# Fitting a nanobody to the ribonuclease VapC

A proline sits in a surface loop of VapC, a ribonuclease from Gammaproteobacteria, with its rigid ring beside a phenylalanine. Together with nearby helices, this loop forms the site for our binder, a nanobody of 112 residues.

The target sequence: MRFLLDTNAVIAMHKHQGFRTKLQQHHVADIAISVITQYELYYGAFNGSSQHLSANLLRIESIPFTTLTFTPEDAKRAAIVRAATKNQPIGSYDILIAAQALERDLILVTHNTREFMRVPKLRLEDWL

The starting nanobody: EVQLVESGGGLVQAGGSLRLSCVASGILVSEHVLAWYRQPPGNERDWVATIALDWLMYADSVKGRFTVSRDNAKNTLYLQMNSLEPEDTATYYCWDKKYDIWGQGTLVTVSS

Predicted starting complex, target first:
């Protein structure tokens, strides 16, 4: 396991063929998504049009990558990250995802490098 | 009850081809993340390929030689194996991610 996708990267992998092609070059086990991202995707599906709900749920449930749980160790790491970034805050969900990447020594794949670069020791790549 | 049943294994000479089938019941192959794995004799189970709604991924060792596909009308997953090598000798399993269900496996033996 090498890469953790942030929520916007997961959205991009459905919309941008170049991003998808890059993902498909990796071993399936090298790519992960966060349970926090999964929550955000489900919220978007249930908060959206009922006409599209089944299709949106199918797309979410068709993601082939491992979903990382959020552990007590991740919670402690997230508190450390939040304290370290208190003078230039980052989004609440972004802190949780960053903690999961740090705890597992993963590269976070994101287009939001300006925000995530505030997190000490976090490795970043932008595939857009 | 969710079941996956593999078939099409057998003895084949190196350089030959074989198509494996995995018939699903209790799920729709069109709506699930499905994969092929293989277990060489005396070794751990190795990932071969994954297919889902919009996804198609292969292990490096089989790229260009193996093709996964599905027939939604027959509710069947296929693995087309070309240019077979002795190293491809294994029991091949299909797997459903949602329920973590495996088939019984089908043996492929590639002779020199």
């Amino acid at each position: 396991m090498r890469f953790l996708l942030d929520t916007n990267a997961v959205i991009a992998m459905h919309k941008h063929q170049g991003f998808r092609t890059k993902l498909q070059q990796h071993h399936v086990a090298d790519i992960a998504i966060s349970v926090i991202t999964q929550y955000e995707l489900y919220y978007g599906a249930f908060n959206g049009s009922s006409q599209h709900l089944s299709a949106n749920l199918l797309r979410i449930e068709s993601i082939p990558f491992t979903t990382l749980t959020f552990t007590p160790e991740d919670a402690k790491r997230a508190a450390i990250v939040r304290a370290a970034t208190k003078n230039q805050p980052i989004g609440s969900y972004d802190i949780l995802i960053a903690a999961q990447a740090l705890e597992r020594d993963l590269i976070l794949v994101t287009h939001n490098t300006r925000e995530f670069m505030r997190v000490p020791k976090l490795r970043l790549e932008d595939w857009l | 009850e969710v079941q996956l049943v593999e078939s099409g294994g057998g003895l084949v000479q190196a350089g030959g081809s074989l198509r494996l089938s995995c018939v699903a019941s209790g799920i729709l192959v069109s709506e699930h993340v499905l994969a092929w794995y293989r277990q060489p004799p005396g070794n751990e189970r190795d990932w071969v390929a994954t297919i889902a709604l919009d996804w198609l991924m292969y292990a490096d060792s089989v790229k260009g030689r193996f093709t996964v596909s599905r027939d939604n009308a027959k509710n069947t997953l296929y693995l087309q194996m070309n240019s077979l090598e002795p190293e491809d000798t294994a029991t091949y399993y299909c797997w459903d991610k949602k329920y973590d269900i495996w088939g019984q496996g089908t043996l492929v033996t590639v002779s020199s």

Residues are numbered sequentially along each chain, not by an antibody scheme. Every structure and outcome here comes from computer prediction, and none has been measured. Each step makes one mutation in the parent, the best design so far, and is compared with it.

## Leu56 to Ser

What happens when a greasy side chain in the nanobody's CDR2 loop becomes small and polar? Leu56 only grazes the target's Gln24.

Serine is predicted to strengthen binding greatly, and this design becomes the parent. The backbone of Ser56 hydrogen-bonds to Gln24, while the binder's Ala52 shifts from the target's Ser62 to Pro64. Hydrogen bonds to the target's Arg20 and Phe65 disappear. A smaller side chain may let the loop settle more comfortably against Gln24.

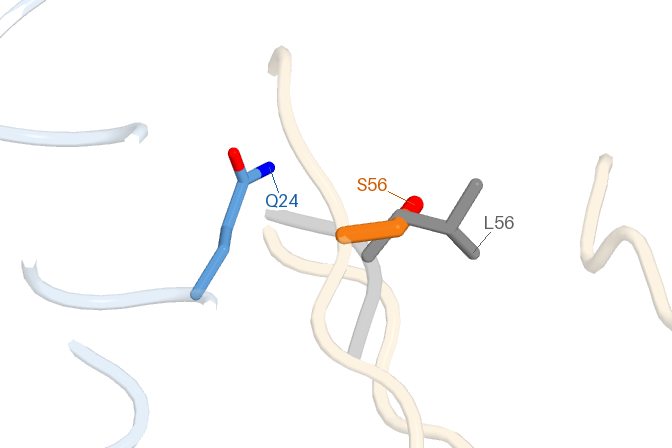
Leu56 to Ser beside Gln24, with the old side chain in gray, the new one in orange and the target in blue. Throughout, dashed lines are the polar contacts of just the one model drawn; the description keeps to bonds found in a majority of the models.

## Ser56 to Lys

How does a long, positive side chain fare at the same position? Ser56 meets the target's Gln24 through its backbone.

Predicted binding weakens sharply. Lys56 keeps the backbone bond, and the binder's Lys97 gains one to the target's Ile63 backbone. However, Ala52 slips from the target's Pro64 back to Ser62, and the binder's Trp55 leaves the target's Phe65. The longer side chain seems to unsettle its neighbors.

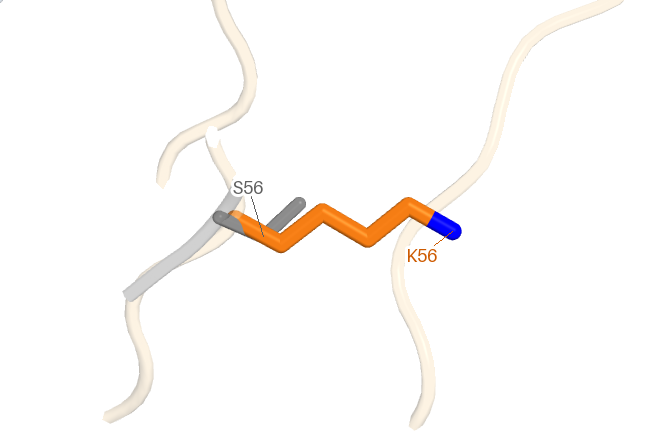
Ser56 to Lys, with no target residue near enough to be drawn.

## Ser56 to Thr

What does one extra methyl group do? Threonine keeps the hydroxyl of Ser56, whose backbone bonds to the target's Gln24.

This mutation is predicted to weaken binding greatly, so serine stays. The backbone bond survives, but the binder's Ala52 loses the target's Pro64 and Trp55 loses Gln24. With leucine, lysine and threonine all trailing serine, the loop probably needs something small and unbranched here.

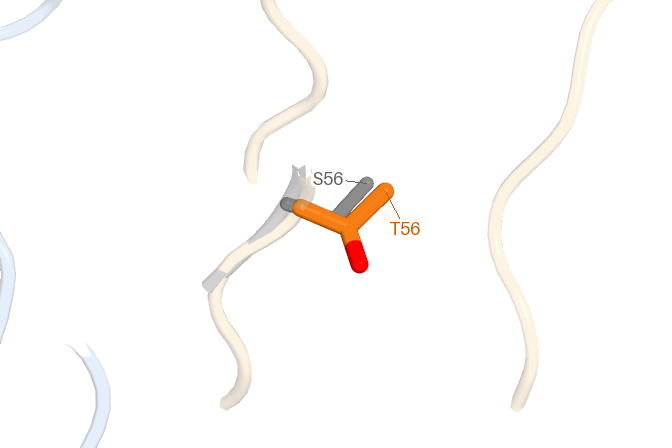
Ser56 to Thr, with no target residue close enough to show.

## Val33 to His

Can a polar ring stand in for valine in CDR1? Val33 rests against the target's Ser62 and Pro64.

Histidine is predicted to weaken binding severely. The nanobody can no longer be placed reliably on the target, so new contacts cannot be read. The ring may be too large for the space beside Pro64.

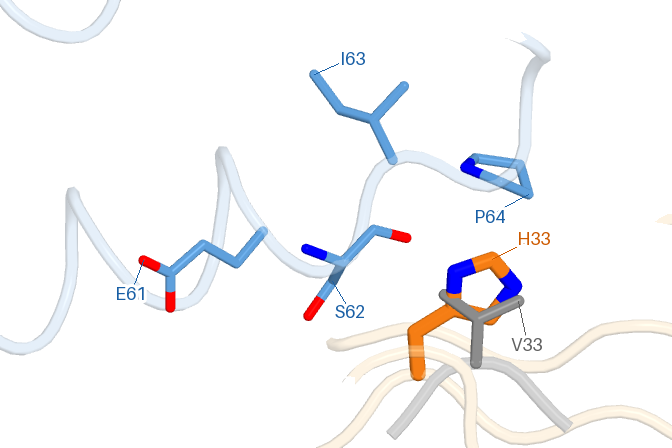
Val33 to His near the target's Glu61, Ser62, Ile63 and Pro64.

## Met57 to Leu

Are two hydrophobic side chains of similar size interchangeable? The binder's Met57 lies against the target's Gln24, Val28 and Phe65.

The swap brings a large drop in predicted binding. Leu57 touches the same residues, although the binder's Trp55 loses Gln24. The contacts explain little, but methionine's slender, flexible chain may fit where a forked one sits awkwardly.

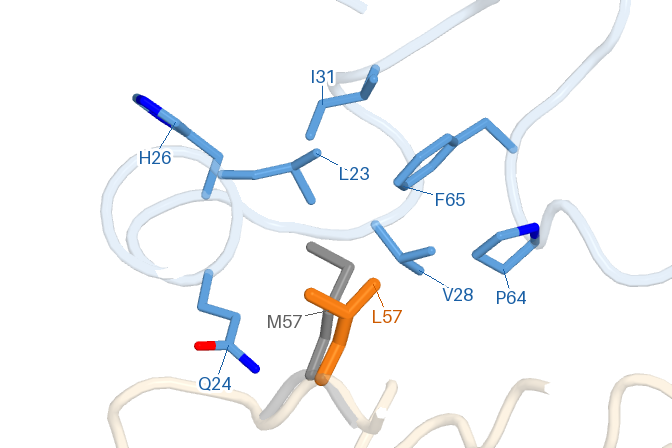
Met57 to Leu among target residues including Gln24, Val28 and Phe65.

## Trp55 to Ile

What follows when a broad aromatic ring gives way to a compact aliphatic group? The binder's Trp55 spreads across the target's Met13, Arg20, Leu23, Gln24, Pro64 and Phe65.

Isoleucine is predicted to strengthen binding, and it joins Ser56 in the new parent. Ile55 keeps only Arg20, Leu23 and Gln24, but its neighbors gain: Leu53 reaches the target's Arg59, and Asp54 rests against the target's His14 and hydrogen-bonds to it. Removing bulk probably lets the rest of CDR2 draw closer.

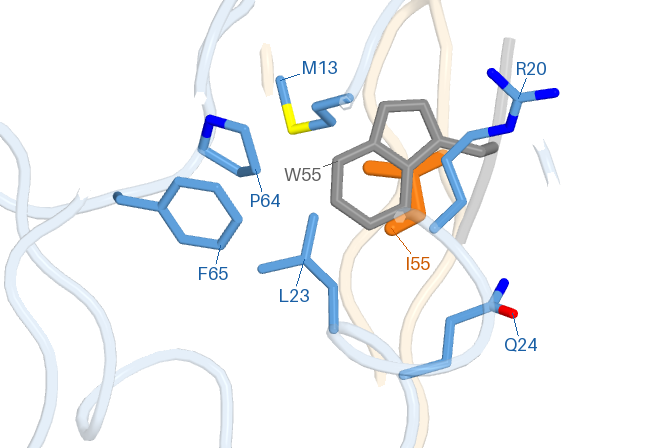
Trp55 to Ile, surrounded by the target's Met13, Arg20, Leu23, Gln24, Pro64 and Phe65.

## Lys97 to Trp

How does an aromatic ring in CDR3 suit the proline? The binder's Lys97 lies along the target's Pro64.

Binding is predicted to weaken greatly, and the modelled arrangement of the complex becomes uncertain. Aromatic rings often stack well on proline, but this spot may only have room for a thin, flexible chain.

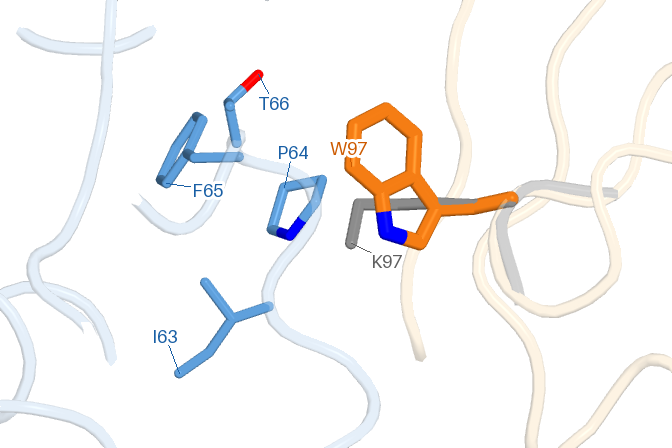
Lys97 to Trp, overlaid on the parent's pose, near the target's Ile63, Pro64, Phe65 and Thr66.

## Met57 to Gln

What if the side chain keeps roughly its length but turns polar? The binder's Met57 contacts the target's Gln24, Val28 and Phe65.

Glutamine causes a steep fall in predicted binding and leaves no trustworthy binding geometry. Its amide is likely a poor match for the oily Val28 and Phe65. Taken with the leucine result, this suggests that both shape and hydrophobicity matter here.

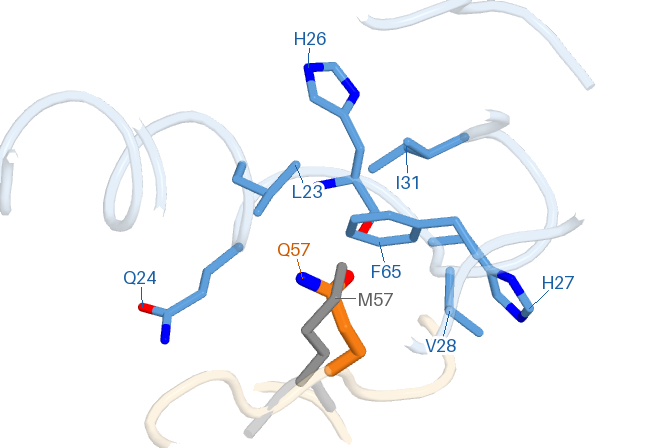
Met57 to Gln amid target residues including Leu23, Gln24, Val28 and Phe65.

## Glu31 to Leu

Does it matter whether the target's Leu58 faces a charged or a hydrophobic partner? At present, Glu31 of CDR1 leans on it.

Leucine is predicted to weaken binding. It still touches Leu58, but the binder's Asp54 no longer nestles against the target's His14, and Ile55 loses the target's Arg20. Position 31 may be partly exposed to water, which would suit glutamate.

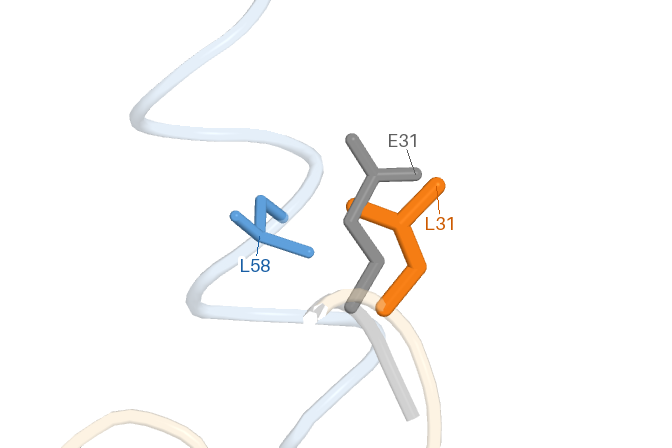
Glu31 to Leu next to the target's Leu58.

## Thr50 to Phe

What does a large ring do where contact is light? The binder's Thr50 just brushes the target's Val28 and Pro64.

The prediction is for much weaker binding, with no dependable placement of the nanobody. Light contact need not mean spare room, and the ring probably crowds the interface.

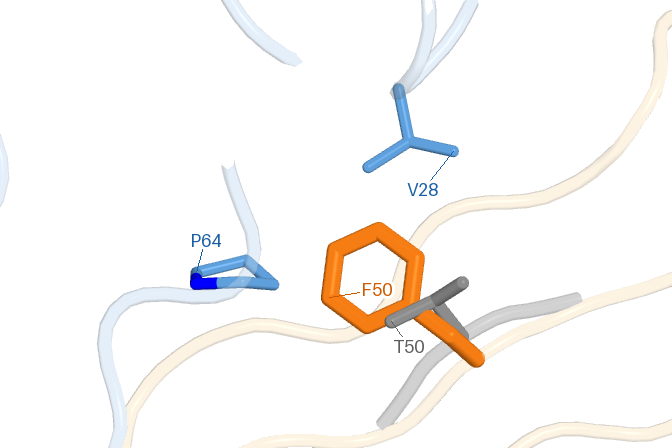
Thr50 to Phe near the target's Val28 and Pro64.

## Glu31 to Tyr

How does a ring with a polar tip compare with glutamate? The binder's Glu31 sits against the target's Leu58.

Predicted binding weakens. Tyr31 keeps Leu58, while the binder's Ile55 trades the target's Arg20 for Met13. The binder's Asp54 loses its snug contact with the target's His14 and the salt bridge to Arg59 that it has in the parent. Both replacements remove a negative charge and add hydrophobic surface, either of which could be the cause.

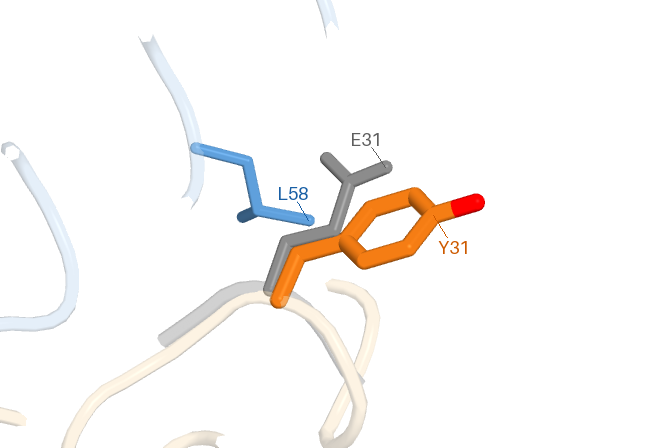
Glu31 to Tyr alongside the target's Leu58.

## Val33 to Tyr

How does tyrosine sit against the proline loop? The binder's Val33 touches the target's Ser62 and Pro64.

It is predicted to weaken binding drastically, and where the nanobody docks becomes unclear. Histidine fared similarly, so the shared problem is probably a ring in a space sized for valine.

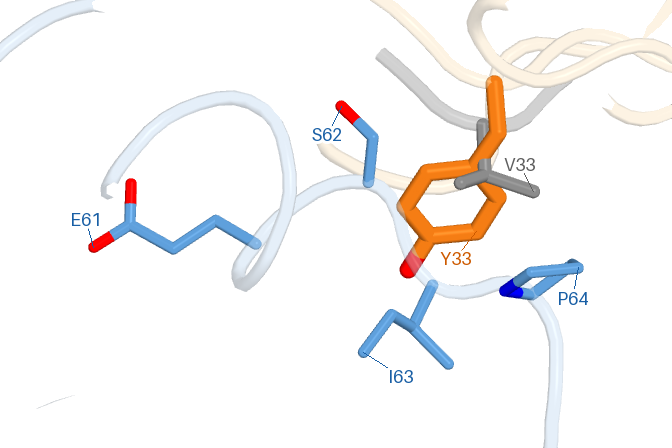
Val33 to Tyr beside the target's Glu61, Ser62, Ile63 and Pro64.

## Ala52 to Val

What difference does a little more hydrocarbon make? The methyl group of the binder's Ala52 meets the target's Pro64.

With valine, binding is expected to be far weaker, and the complex cannot be modelled with confidence. Alanine likely fills this gap already, so a branched side chain would push the proteins apart.

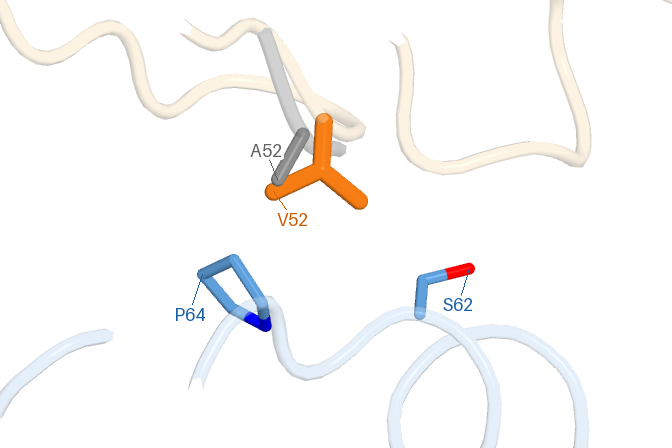
Ala52 to Val near the target's Ser62 and Pro64.

## Ile55 to Leu

Does the position of the branch matter here? The binder's Ile55 rests on the target's Arg20, Leu23 and Gln24.

Predicted binding is essentially unchanged, and the parent keeps isoleucine. Leu55 holds the same partners and adds the target's Pro64, while the binder's Asp54 sits less closely against the target's His14. A medium aliphatic side chain of either shape seems to serve.

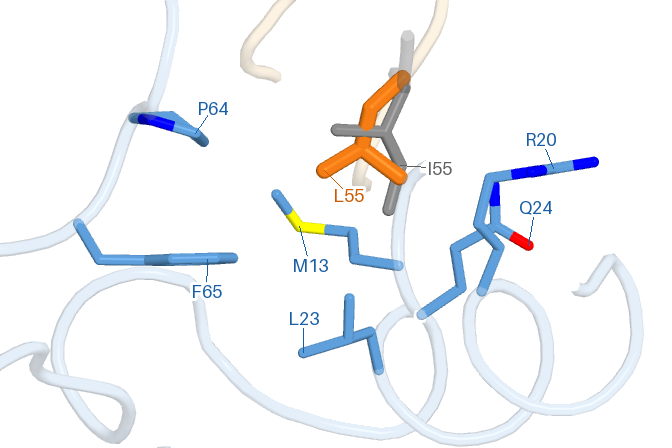
Ile55 to Leu among target residues including Arg20, Leu23, Gln24 and Pro64.

## Leu53 to Trp

How does a bigger side chain sit on the neighboring helix? The binder's Leu53 lies against the target's Leu58 and Arg59.

Tryptophan is predicted to weaken binding. It keeps both partners, but next door Asp54 loses its salt bridge to Arg59 and its close fit with the target's His14. The binder's Ile55 exchanges the target's Gln24 for Met13. The bulky ring probably nudges CDR2 out of place.

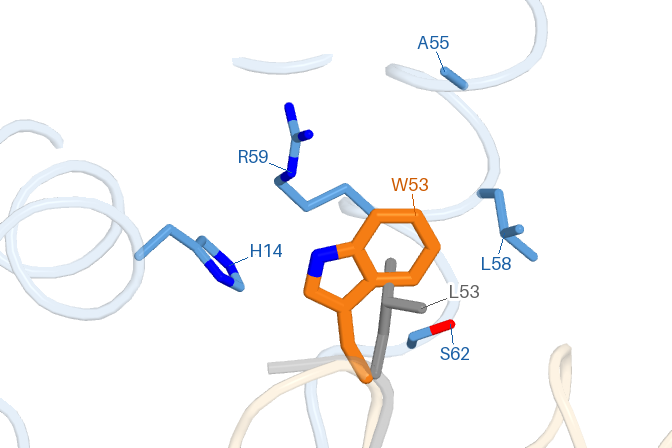
Leu53 to Trp near target residues including His14, Leu58 and Arg59.

## Leu53 to Ile

What about an isomer at this position? The binder's Leu53 contacts the target's Leu58 and Arg59.

Binding is predicted to stay about the same, so leucine remains. Ile53 keeps Leu58 and swaps Arg59 for the target's Ser62, which also gains a hydrogen bond from the backbone of the binder's Glu31. Size appears to matter more here than branching.

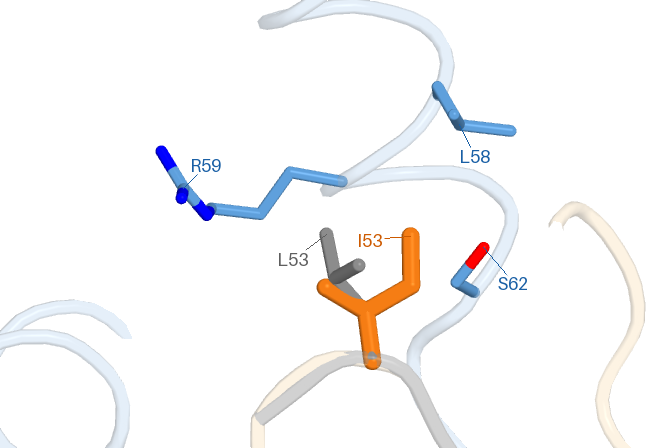
Leu53 to Ile beside the target's Leu58, Arg59 and Ser62.

## The resulting design

The best design carries Leu56 to Ser and Trp55 to Ile. Its interface is modelled with confidence, and it is predicted to bind much more strongly than the starting nanobody.

Its sequence: EVQLVESGGGLVQAGGSLRLSCVASGILVSEHVLAWYRQPPGNERDWVATIALDISMYADSVKGRFTVSRDNAKNTLYLQMNSLEPEDTATYYCWDKKYDIWGQGTLVTVSS

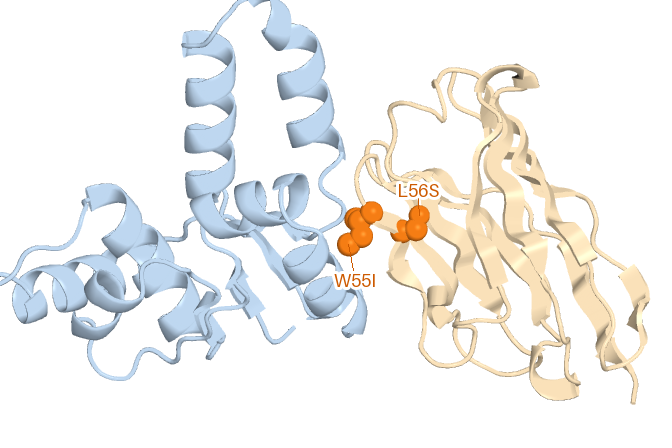
The whole complex, with VapC in pale blue, the nanobody in pale orange and the mutated side chains as orange spheres.

## What VapC wants from a binder

The predictions favor a close fit with modest side chains, mostly on CDR2. Around the target's Pro64, they prefer the binder's small Val33, Thr50 and Ala52 and its slender Lys97. Against the target's Val28 and Phe65, they prefer the flexible, hydrophobic Met57 to either leucine or glutamine.

Along the helices, leucine or isoleucine suits binder position 55, facing Arg20, Leu23 and Gln24, and position 53, facing Leu58. Position 56 does best with a small serine, its backbone bonded to Gln24, and position 31 with glutamate.

Other contacts are present but untested by mutation. The binder's Asp54 hydrogen-bonds to the target's His14 and forms a salt bridge with Arg59. From the framework, Trp47 rests on the target's His27 and Val28, and Lys63 bonds to the backbone of Gln24.

Above all, the predictions argue against added bulk. Every aromatic ring introduced is predicted to weaken binding, as is even a small enlargement at binder position 52 or 56.